Trying changes in a minibinder against a Fusobacterium DUF3310 protein

The target was a DUF3310 domain-containing protein from Fusobacterium.

Target sequence: MENENNAVKNPKHYQLGNLGIEAIDVIREVTGELKDGFQGKCVGDILKYVMRAHKKNGIQDYEKAQEYLTYLIKYMKREQGGLE

Starting binder sequence: SEELEEEEEELIEELRELLRELFEEVMKADSAAYAAGDENADEERDIAKKLISLIRRFIAALKKLLKVFEEMKQ

Co-folded model of the target and the binder:
């Protein structure tokens, strides 16, 4: 709420403010709906890499998120129906 | 089963596209954060809403894919 005013006075704090808080709450809510703890961890890592891209490695973090998504999909398919 | 395989492919493509959209929206948030003053507050709020929507859509698509895999097993 007051992060908008703080962002004007402190740009670095603005980058961590309401956007980060709301995204974390949504991530926690939706990953908690996954029954397999490893699936939840993988989804969390995927979203973490994408959400931090602007502060860290940019497109490299996006590419890591895509790699983790591919890994997660293979894991889910293997667990449900074998080694596909 | 053929219908399930088609749904699988569509959901995988949707997941990949949603991650790309999420990345693009995150990069917009960085630009808006460094723009001048309070005039960008509405834009940042719109970006945050879009980010949240994309995250919810990503998880919804993933849940659908999990259901497809469960149905394939049966």
């Amino acid at each position: 709420m007051e992060n908008e005013n703080n962002a004007v006075k402190n740009p670095k704090h603005y980058q961590l403010g309401n956007l980060g808080i709301e995204a974390i709450d949504v991530i926690r809510e939706v990953t908690g709906e996954l029954k397999d703890g490893f699936q939840g961890k993988c989804v969390g890592d995927i979203l973490k890499y994408v959400m931090r891209a602007h502060k860290k490695n940019g497109i490299q973090d996006y590419e890591k998120a895509q790699e983790y998504l591919t890994y997660l999909i293979k894991y889910m398919k293997r667990e449900q129906g074998g080694l596909e | 089963s053929e219908e399930l395989e088609e749904e699988e492919e569509e959901l995988i493509e949707e997941l990949r596209e949603l991650l790309r959209e999420l990345f693009e929206e995150v990069m917009k948030a960085d630009s808006a954060a460094y723009a001048a003053g309070d005039e960008n507050a509405d834009e940042e709020r719109d970006i945050a809403k879009k980010l949240i929507s994309l995250i919810r859509r990503f998880i919804a698509a993933l849940k659908k894919l999990l259901k497809v895999f469960e149905e394939m097993k049966q």

All structures and effects on binding described here were computed with a predictive model, and none was measured.

The first mutant was R16A+R45K+L51K. On the binder's first helix, Arg16 hydrogen-bonded to target Gln66 and Thr70. On its second, Leu51 touched target Leu19, and Arg45 had no steady partner. Per the model, binding moved downward. The binder sat differently, with Ala16 out of contact and Lys51 hydrogen-bonded to the backbone of target His54. Losing the arginine's bonds or putting a charge at a nonpolar contact could have caused the shift. The starting binder remained the working design.

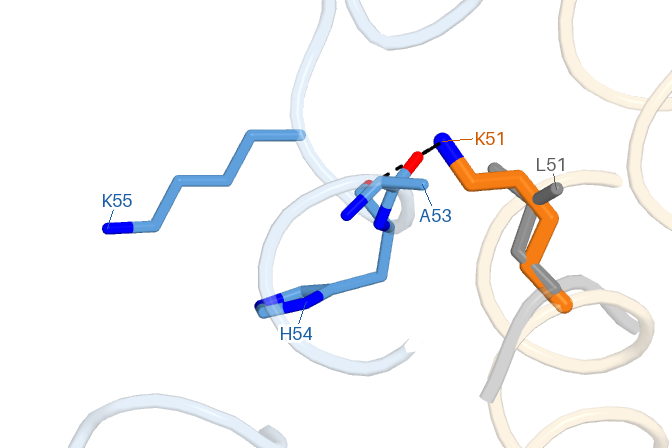
L51K near target Ala53, His54 and Lys55, with the old binder laid onto the new pose, the old side chain gray, the new one orange and target residues blue. Dashes in these pictures mark polar contacts in a single prediction; only those that persist from model to model count as bonds in the text.

L19Q+Y34M+L66I changed the binder's Leu19, which nestled among target Ile46, Val50, Ala65, Gln66 and Leu69. Binder Leu66 met target Gln39 and Met76, while Tyr34, in the binder's loop, made no lasting contact. Predicted binding deteriorated sharply. Gln19 bonded to the backbone of target Ala65 but left Ile46 and Val50, and binder Ile66 kept only Met76. A hydrogen bond probably could not repay the cost of placing an amide in a greasy pocket.

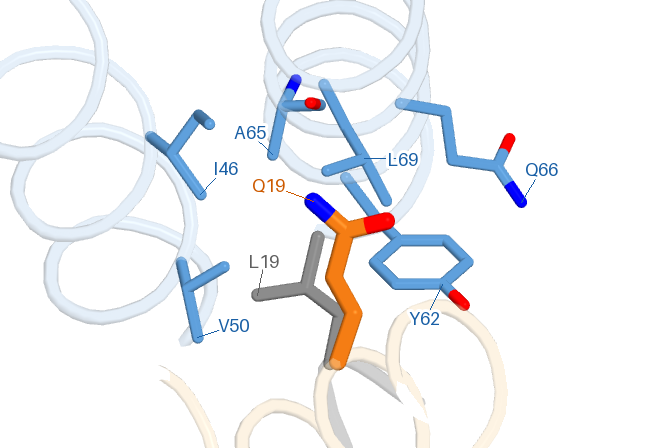
L19Q among target Ile46, Val50, Tyr62, Ala65, Gln66 and Leu69.

In L15F+D30Y+F69A, the binder gave up Leu15 against target Leu69, Asp30 against His54, and Phe69 against Ile73, Met76, Lys77 and Gln80. The computed verdict was strongly unfavorable. The model could not place this binder reliably, so there were no new contacts to read. Removing the broad Phe69 ring was a plausible cause, as was crowding by the added rings.

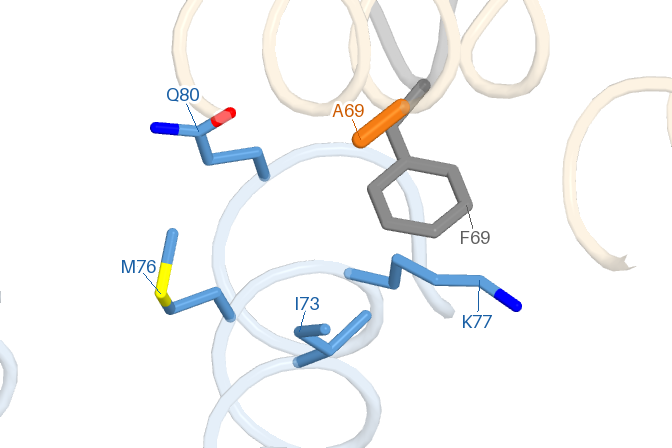
F69A with target Ile73, Met76, Lys77 and Gln80.

R56H+F58L+L65Y altered the binder's second helix, where Arg56 formed a salt bridge with target Glu29, Phe58 leaned on target Leu69, and Leu65 lay against target Ile73 and Met76. Carrying these changes, the binder was predicted to be far weaker than the working design. Again no trustworthy arrangement emerged. Mostly neutral histidine is a poor salt-bridge partner and tyrosine may have been too bulky, but neither effect was isolated.

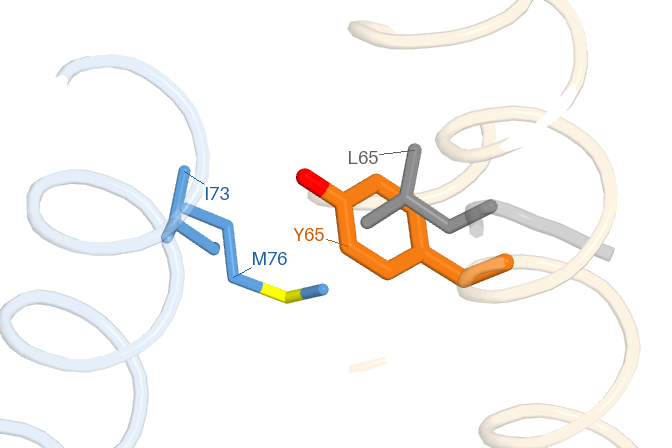
L65Y beside target Ile73 and Met76.

E8V+A48P+L62Q replaced binder Glu8, which paired with target Lys77, Ala48, which grazed target Leu19 and Glu22, and Leu62, which rested on target Leu72 and Met76. The model flagged this mutant as probably looser. Val8 lost contact, Pro48 touched target Leu19, and Gln62 hydrogen-bonded to target Gln39 while meeting Val43 and Met76. The missing salt bridge, a proline within a helix and an amide on a nonpolar patch may have outweighed the contacts gained.

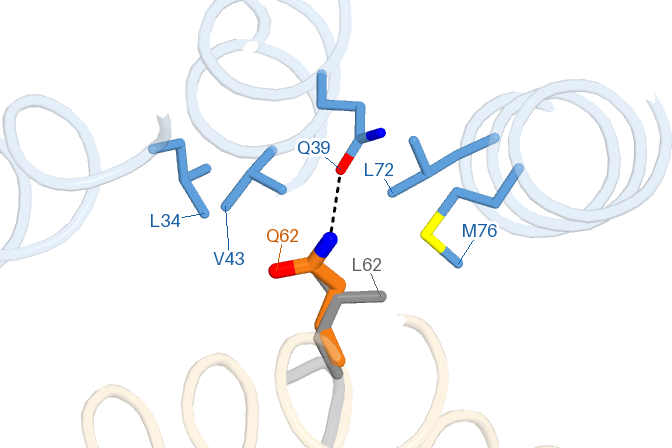
L62Q among target Leu34, Gln39, Val43, Leu72 and Met76.

L19W+R20F+A48R involved the binder's pocket residue Leu19, its neighbor Arg20 on target Tyr62, and the lightly engaged Ala48. Modelled binding fell steeply relative to the working design. The binder's placement was too uncertain to interpret, although tryptophan might well overfill a space suited to leucine.

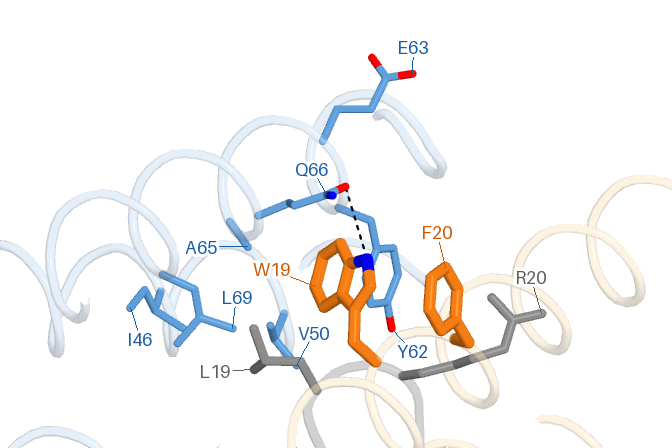
L19W+R20F with target Ile46, Val50, Tyr62, Glu63, Ala65, Gln66 and Leu69.

L51I+L66G+K73R lay along the binder's second helix. Leu51 touched target Leu19, Leu66 touched target Gln39 and Met76, and Lys73 touched target Gln80. Predicted binding improved, and this mutant became the working design. Ile51 now met target Met51, Arg73 stayed on Gln80, and Gly66 only brushed Met76, while binder Glu70 lost its hold on Gln80. The new nonpolar contact may have helped, but the contacts did not clearly explain the gain.

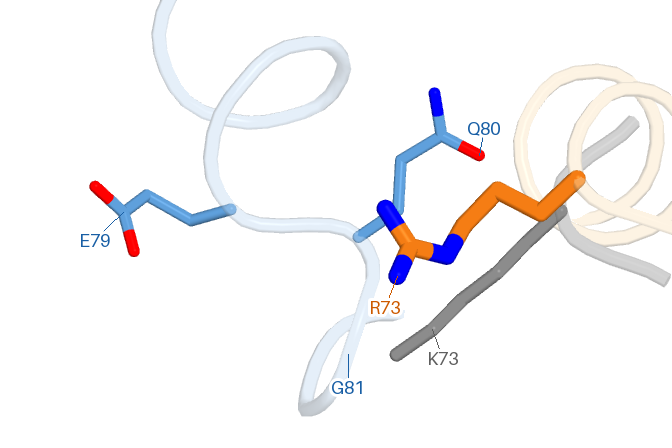
K73R near target Glu79, Gln80 and Gly81.

Before L22I+F23A+K63I, binder Leu22 sat on target Val50, Phe23 fitted among target Ala53, Gly58, Ile59 and Tyr62, and Lys63 paired with target Glu33. The computed call on these changes was unfavorable. Ile22 kept Val50, but Ala23 reached only Tyr62, and Ile63 traded the salt bridge for contact with target Leu34. Both the space vacated by the ring and the lost charge pair were likely costs.

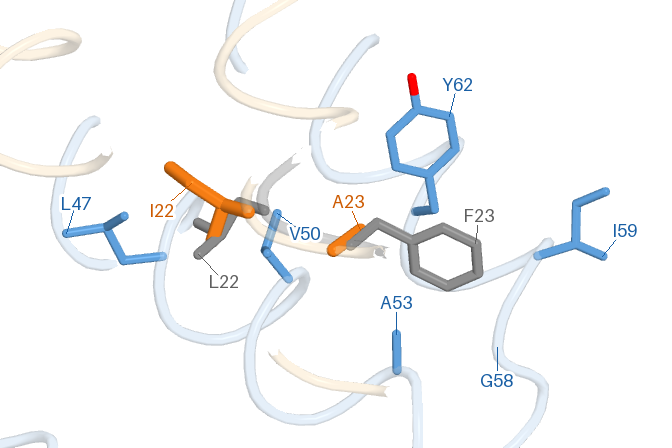
F23A+L22I with target Leu47, Val50, Ala53, Gly58, Ile59 and Tyr62.

L19S+A33D+A48W changed binder Leu19, then against target Ile46, Ala65, Gln66 and Leu69, along with the unengaged loop residue Ala33 and with Ala48, which now touched target Leu16 and Leu19. The resulting binder was expected to be much weaker. Ser19 made only a hydrogen bond to target Gln66, and Trp48 lay against target Leu16 and Met51. Serine was probably too small and polar for the pocket.

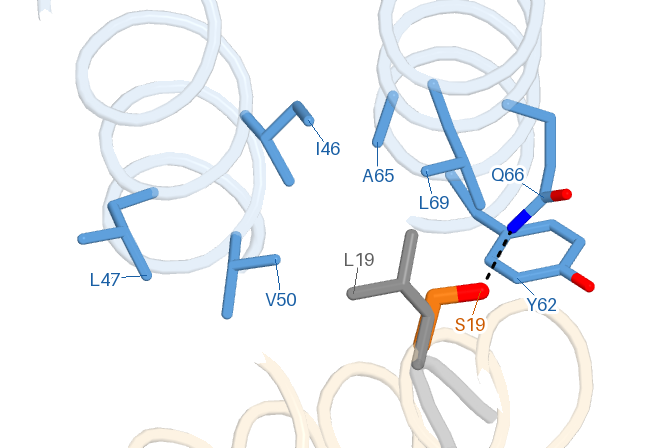
L19S among target Ile46, Leu47, Val50, Tyr62, Ala65, Gln66 and Leu69.

I12L+L19Q+E44D combined a change at the same pocket with changes to binder Ile12, on target Ile73, and Glu44, which had no steady partner. The prediction marked it as probably looser than the working design. Leu12 kept Ile73 and Asp44 reached target Leu19. Gln19 again bonded to the Ala65 backbone and lost Ile46, and binder Arg16 lost its bonds to Gln66 and Thr70. A second setback with different companions strengthened the case against glutamine here.

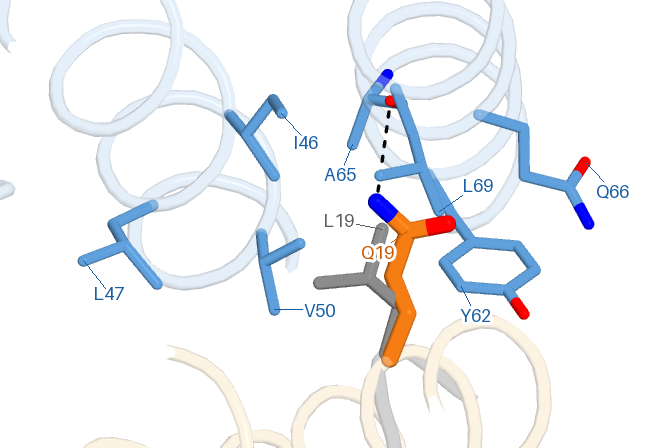
L19Q with target Ile46, Leu47, Val50, Tyr62, Ala65, Gln66 and Leu69.

D30S+L62F+E70W replaced binder Asp30 on target His54, Leu62 on target Leu72 and Met76, and Glu70 at the edge of target Gln80. Per the model, binding moved neither up nor down, and the changes were not kept. Ser30 held His54, Trp70 hardly engaged, and Phe62 added target Leu34 and Val43. That patch seemed to have room for a larger nonpolar group, with no net reward in this combination.

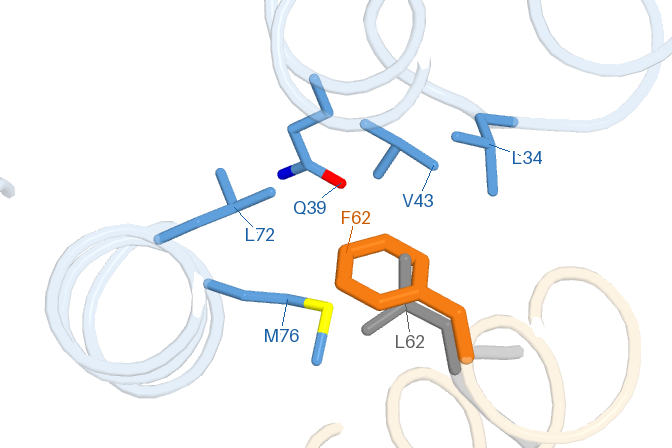
L62F among target Leu34, Gln39, Val43, Leu72 and Met76.

I12L+L19M+F69P revisited the binder's Ile12 and Leu19 and changed Phe69, which covered target Ile73, Met76 and Lys77. Computed binding deteriorated greatly. Leu12 kept its partner and Met19 occupied the pocket, but Pro69 made no stable contact and binder Arg16 again lost its hydrogen bonds. Proline, which removed the ring and tends to break helices, was the leading suspect, though methionine could not be cleared.

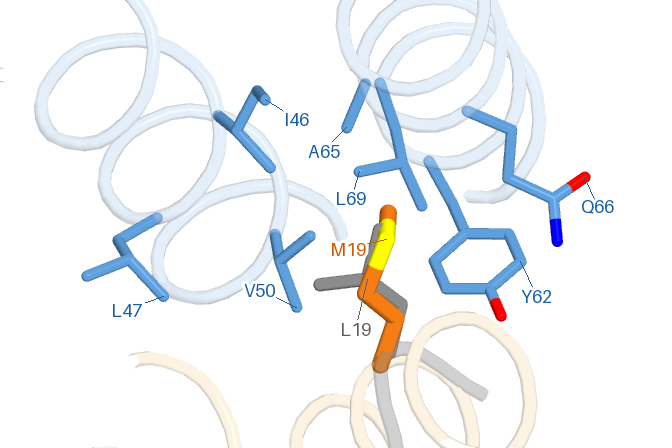
L19M among target Ile46, Leu47, Val50, Tyr62, Ala65, Gln66 and Leu69.

Y34N+E44D+L62V altered the binder's unengaged Tyr34 and Glu44, plus Leu62 on target Leu72 and Met76. The predicted effect was neutral, so the working design stood. Asn34 stayed free, Asp44 touched target Gln15, and Val62 met target Val43 and Met76. Taken with the phenylalanine and glutamine mutants, this suggested that nonpolar character mattered more than size at position 62.

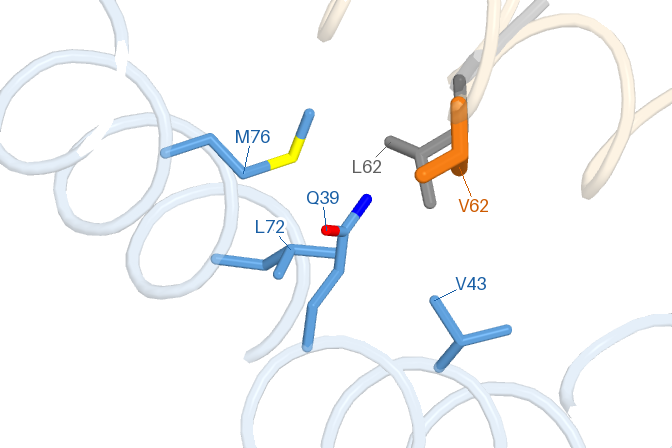
L62V with target Gln39, Val43, Leu72 and Met76.

L15V+F23Y+G66Q changed binder Leu15, then skimming target Leu69 and Ile73, Phe23 in its niche by target Tyr62, and Gly66, just within reach of target Met76. With these changes the binder was predicted to be about as strong as the working design, which was retained. Val15 met Leu69, Gln66 met Met76, and Tyr23 kept all the phenylalanine's partners. The niche apparently accepted either aromatic ring.

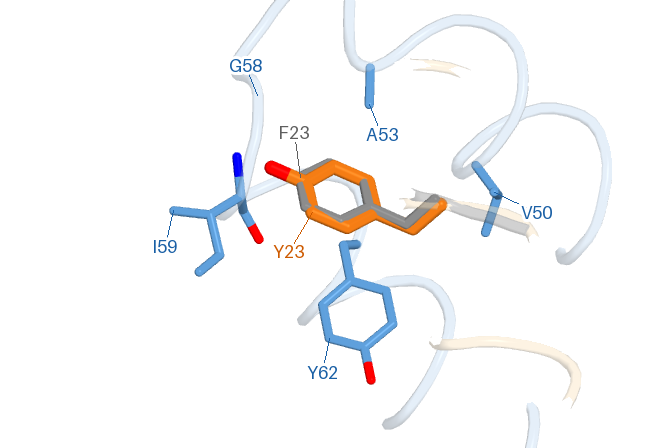
F23Y among target Val50, Ala53, Gly58, Ile59 and Tyr62.

E13A+I55A+I59V shortened binder Glu13, which had no regular contact, Ile55 on target Val26, and Ile59 on target Val30. The model flagged this mutant as probably tighter, and it became the working design. Ala13 remained free, Ala55 only grazed target Val26 and Val30, and Val59 touched target Val30 and Leu34. Binder Glu44 also reached target Leu19. Smaller side chains may have let the second helix settle more comfortably, although no single change could be credited.

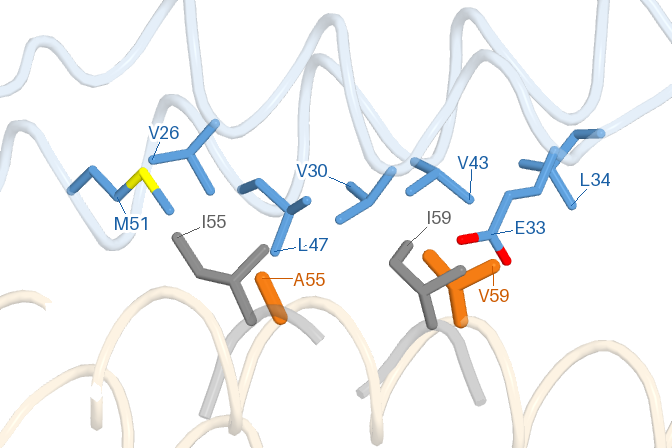
I59V+I55A with target Val26, Val30, Glu33, Leu34, Val43, Leu47 and Met51.

R20G+V26T+A29P lay in the binder's first helix, where Arg20 touched target Tyr62, Val26 touched target Met51 and His54, and Ala29 touched target Leu19. Modelled binding stayed about level, and the mutant was set aside. Gly20 scarcely reached the target, Thr26 kept only Met51, and Pro29 stayed on target Leu19. The lost contacts were perhaps minor, but why two helix-weakening residues were tolerated was unclear.

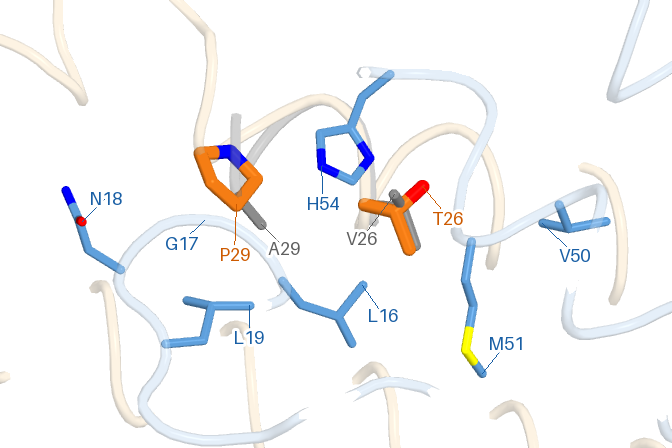
V26T+A29P near target Leu16, Gly17, Asn18, Leu19, Val50, Met51 and His54.

E44R+I52L+R73K replaced binder Glu44 on target Leu19, Ile52 at the fringe of target Val26, and Arg73, which bonded to the backbone of target Lys77 and touched Gln80. Predicted binding remained comparable, leaving the working design unchanged. Arg44 bonded to the backbone of target Asn18, Leu52 rested on Val26, and Lys73 bonded to the Gln80 backbone. Either long, basic side chain seemed able to serve at position 73.

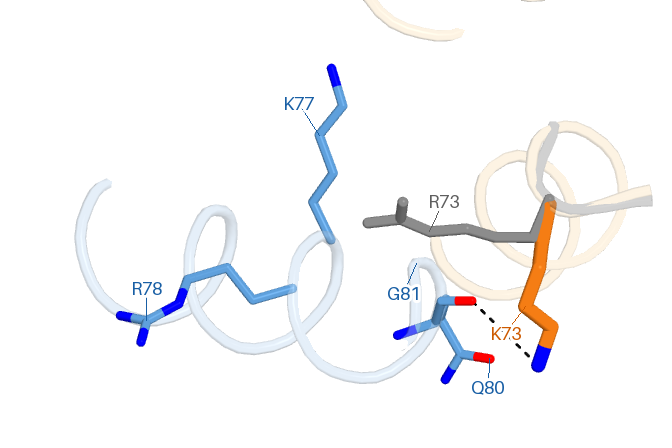
R73K near target Lys77, Arg78, Gln80 and Gly81.

F23Q+F58Y+R73L changed binder Phe23 in its niche, Phe58 on target Leu69, and Arg73 by target Lys77 and Gln80. The model's assessment of binding was unfavorable. Gln23 kept only target Tyr62, Tyr58 moved to target Val43, Ile46 and Leu47, and Leu73 lost the backbone bond. Binder Leu19 also slipped from Gln66 and Leu69 toward Val50. As with alanine at position 23, losing the ring probably contributed.

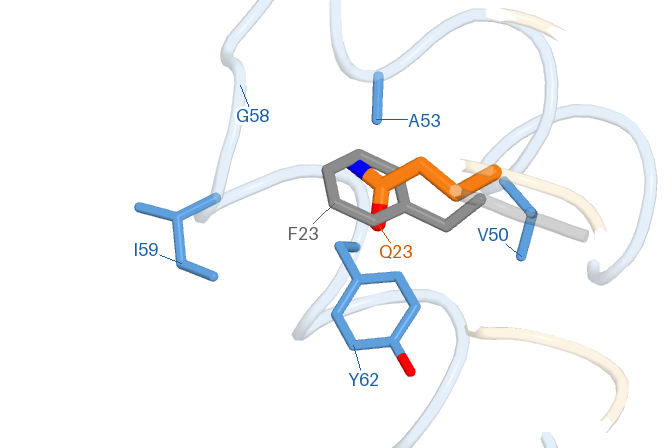
F23Q among target Val50, Ala53, Gly58, Ile59 and Tyr62.

The best design overall carried L51I+L66G+K73R and E13A+I55A+I59V. It was predicted to bind far better than the start, and its interface was modelled with confidence.

Final binder sequence: SEELEEEEEELIAELRELLRELFEEVMKADSAAYAAGDENADEERDIAKKIISLARRFVAALKKLGKVFEEMRQ

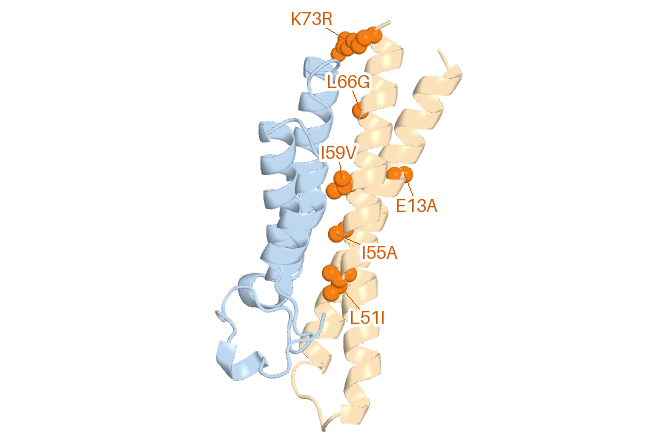
The whole final complex, with the target pale blue, the binder pale orange and side chains that differ from the start as orange spheres.

Because changes always came in groups, the preferences at single positions are inferences. On the binder's first helix, the predictions favored leucine at 19 against target Ile46, Gln66 and Leu69, an aromatic ring at 23 against target Ala53, Gly58, Ile59 and Tyr62, and arginine at 16 bonded to target Gln66 and Thr70. On the second, they favored phenylalanine at 69 over target Ile73, Met76 and Lys77, a nonpolar residue at 62, compact side chains at 55 and 59 near target Val30, and a basic residue at 73. The best design also kept salt bridges from binder Glu8, Arg56 and Lys63 to target Lys77, Glu29 and Glu33, respectively. The predictions argued against polar or oversized residues at 19, removing the rings at 23 and 69, and giving up those salt bridges.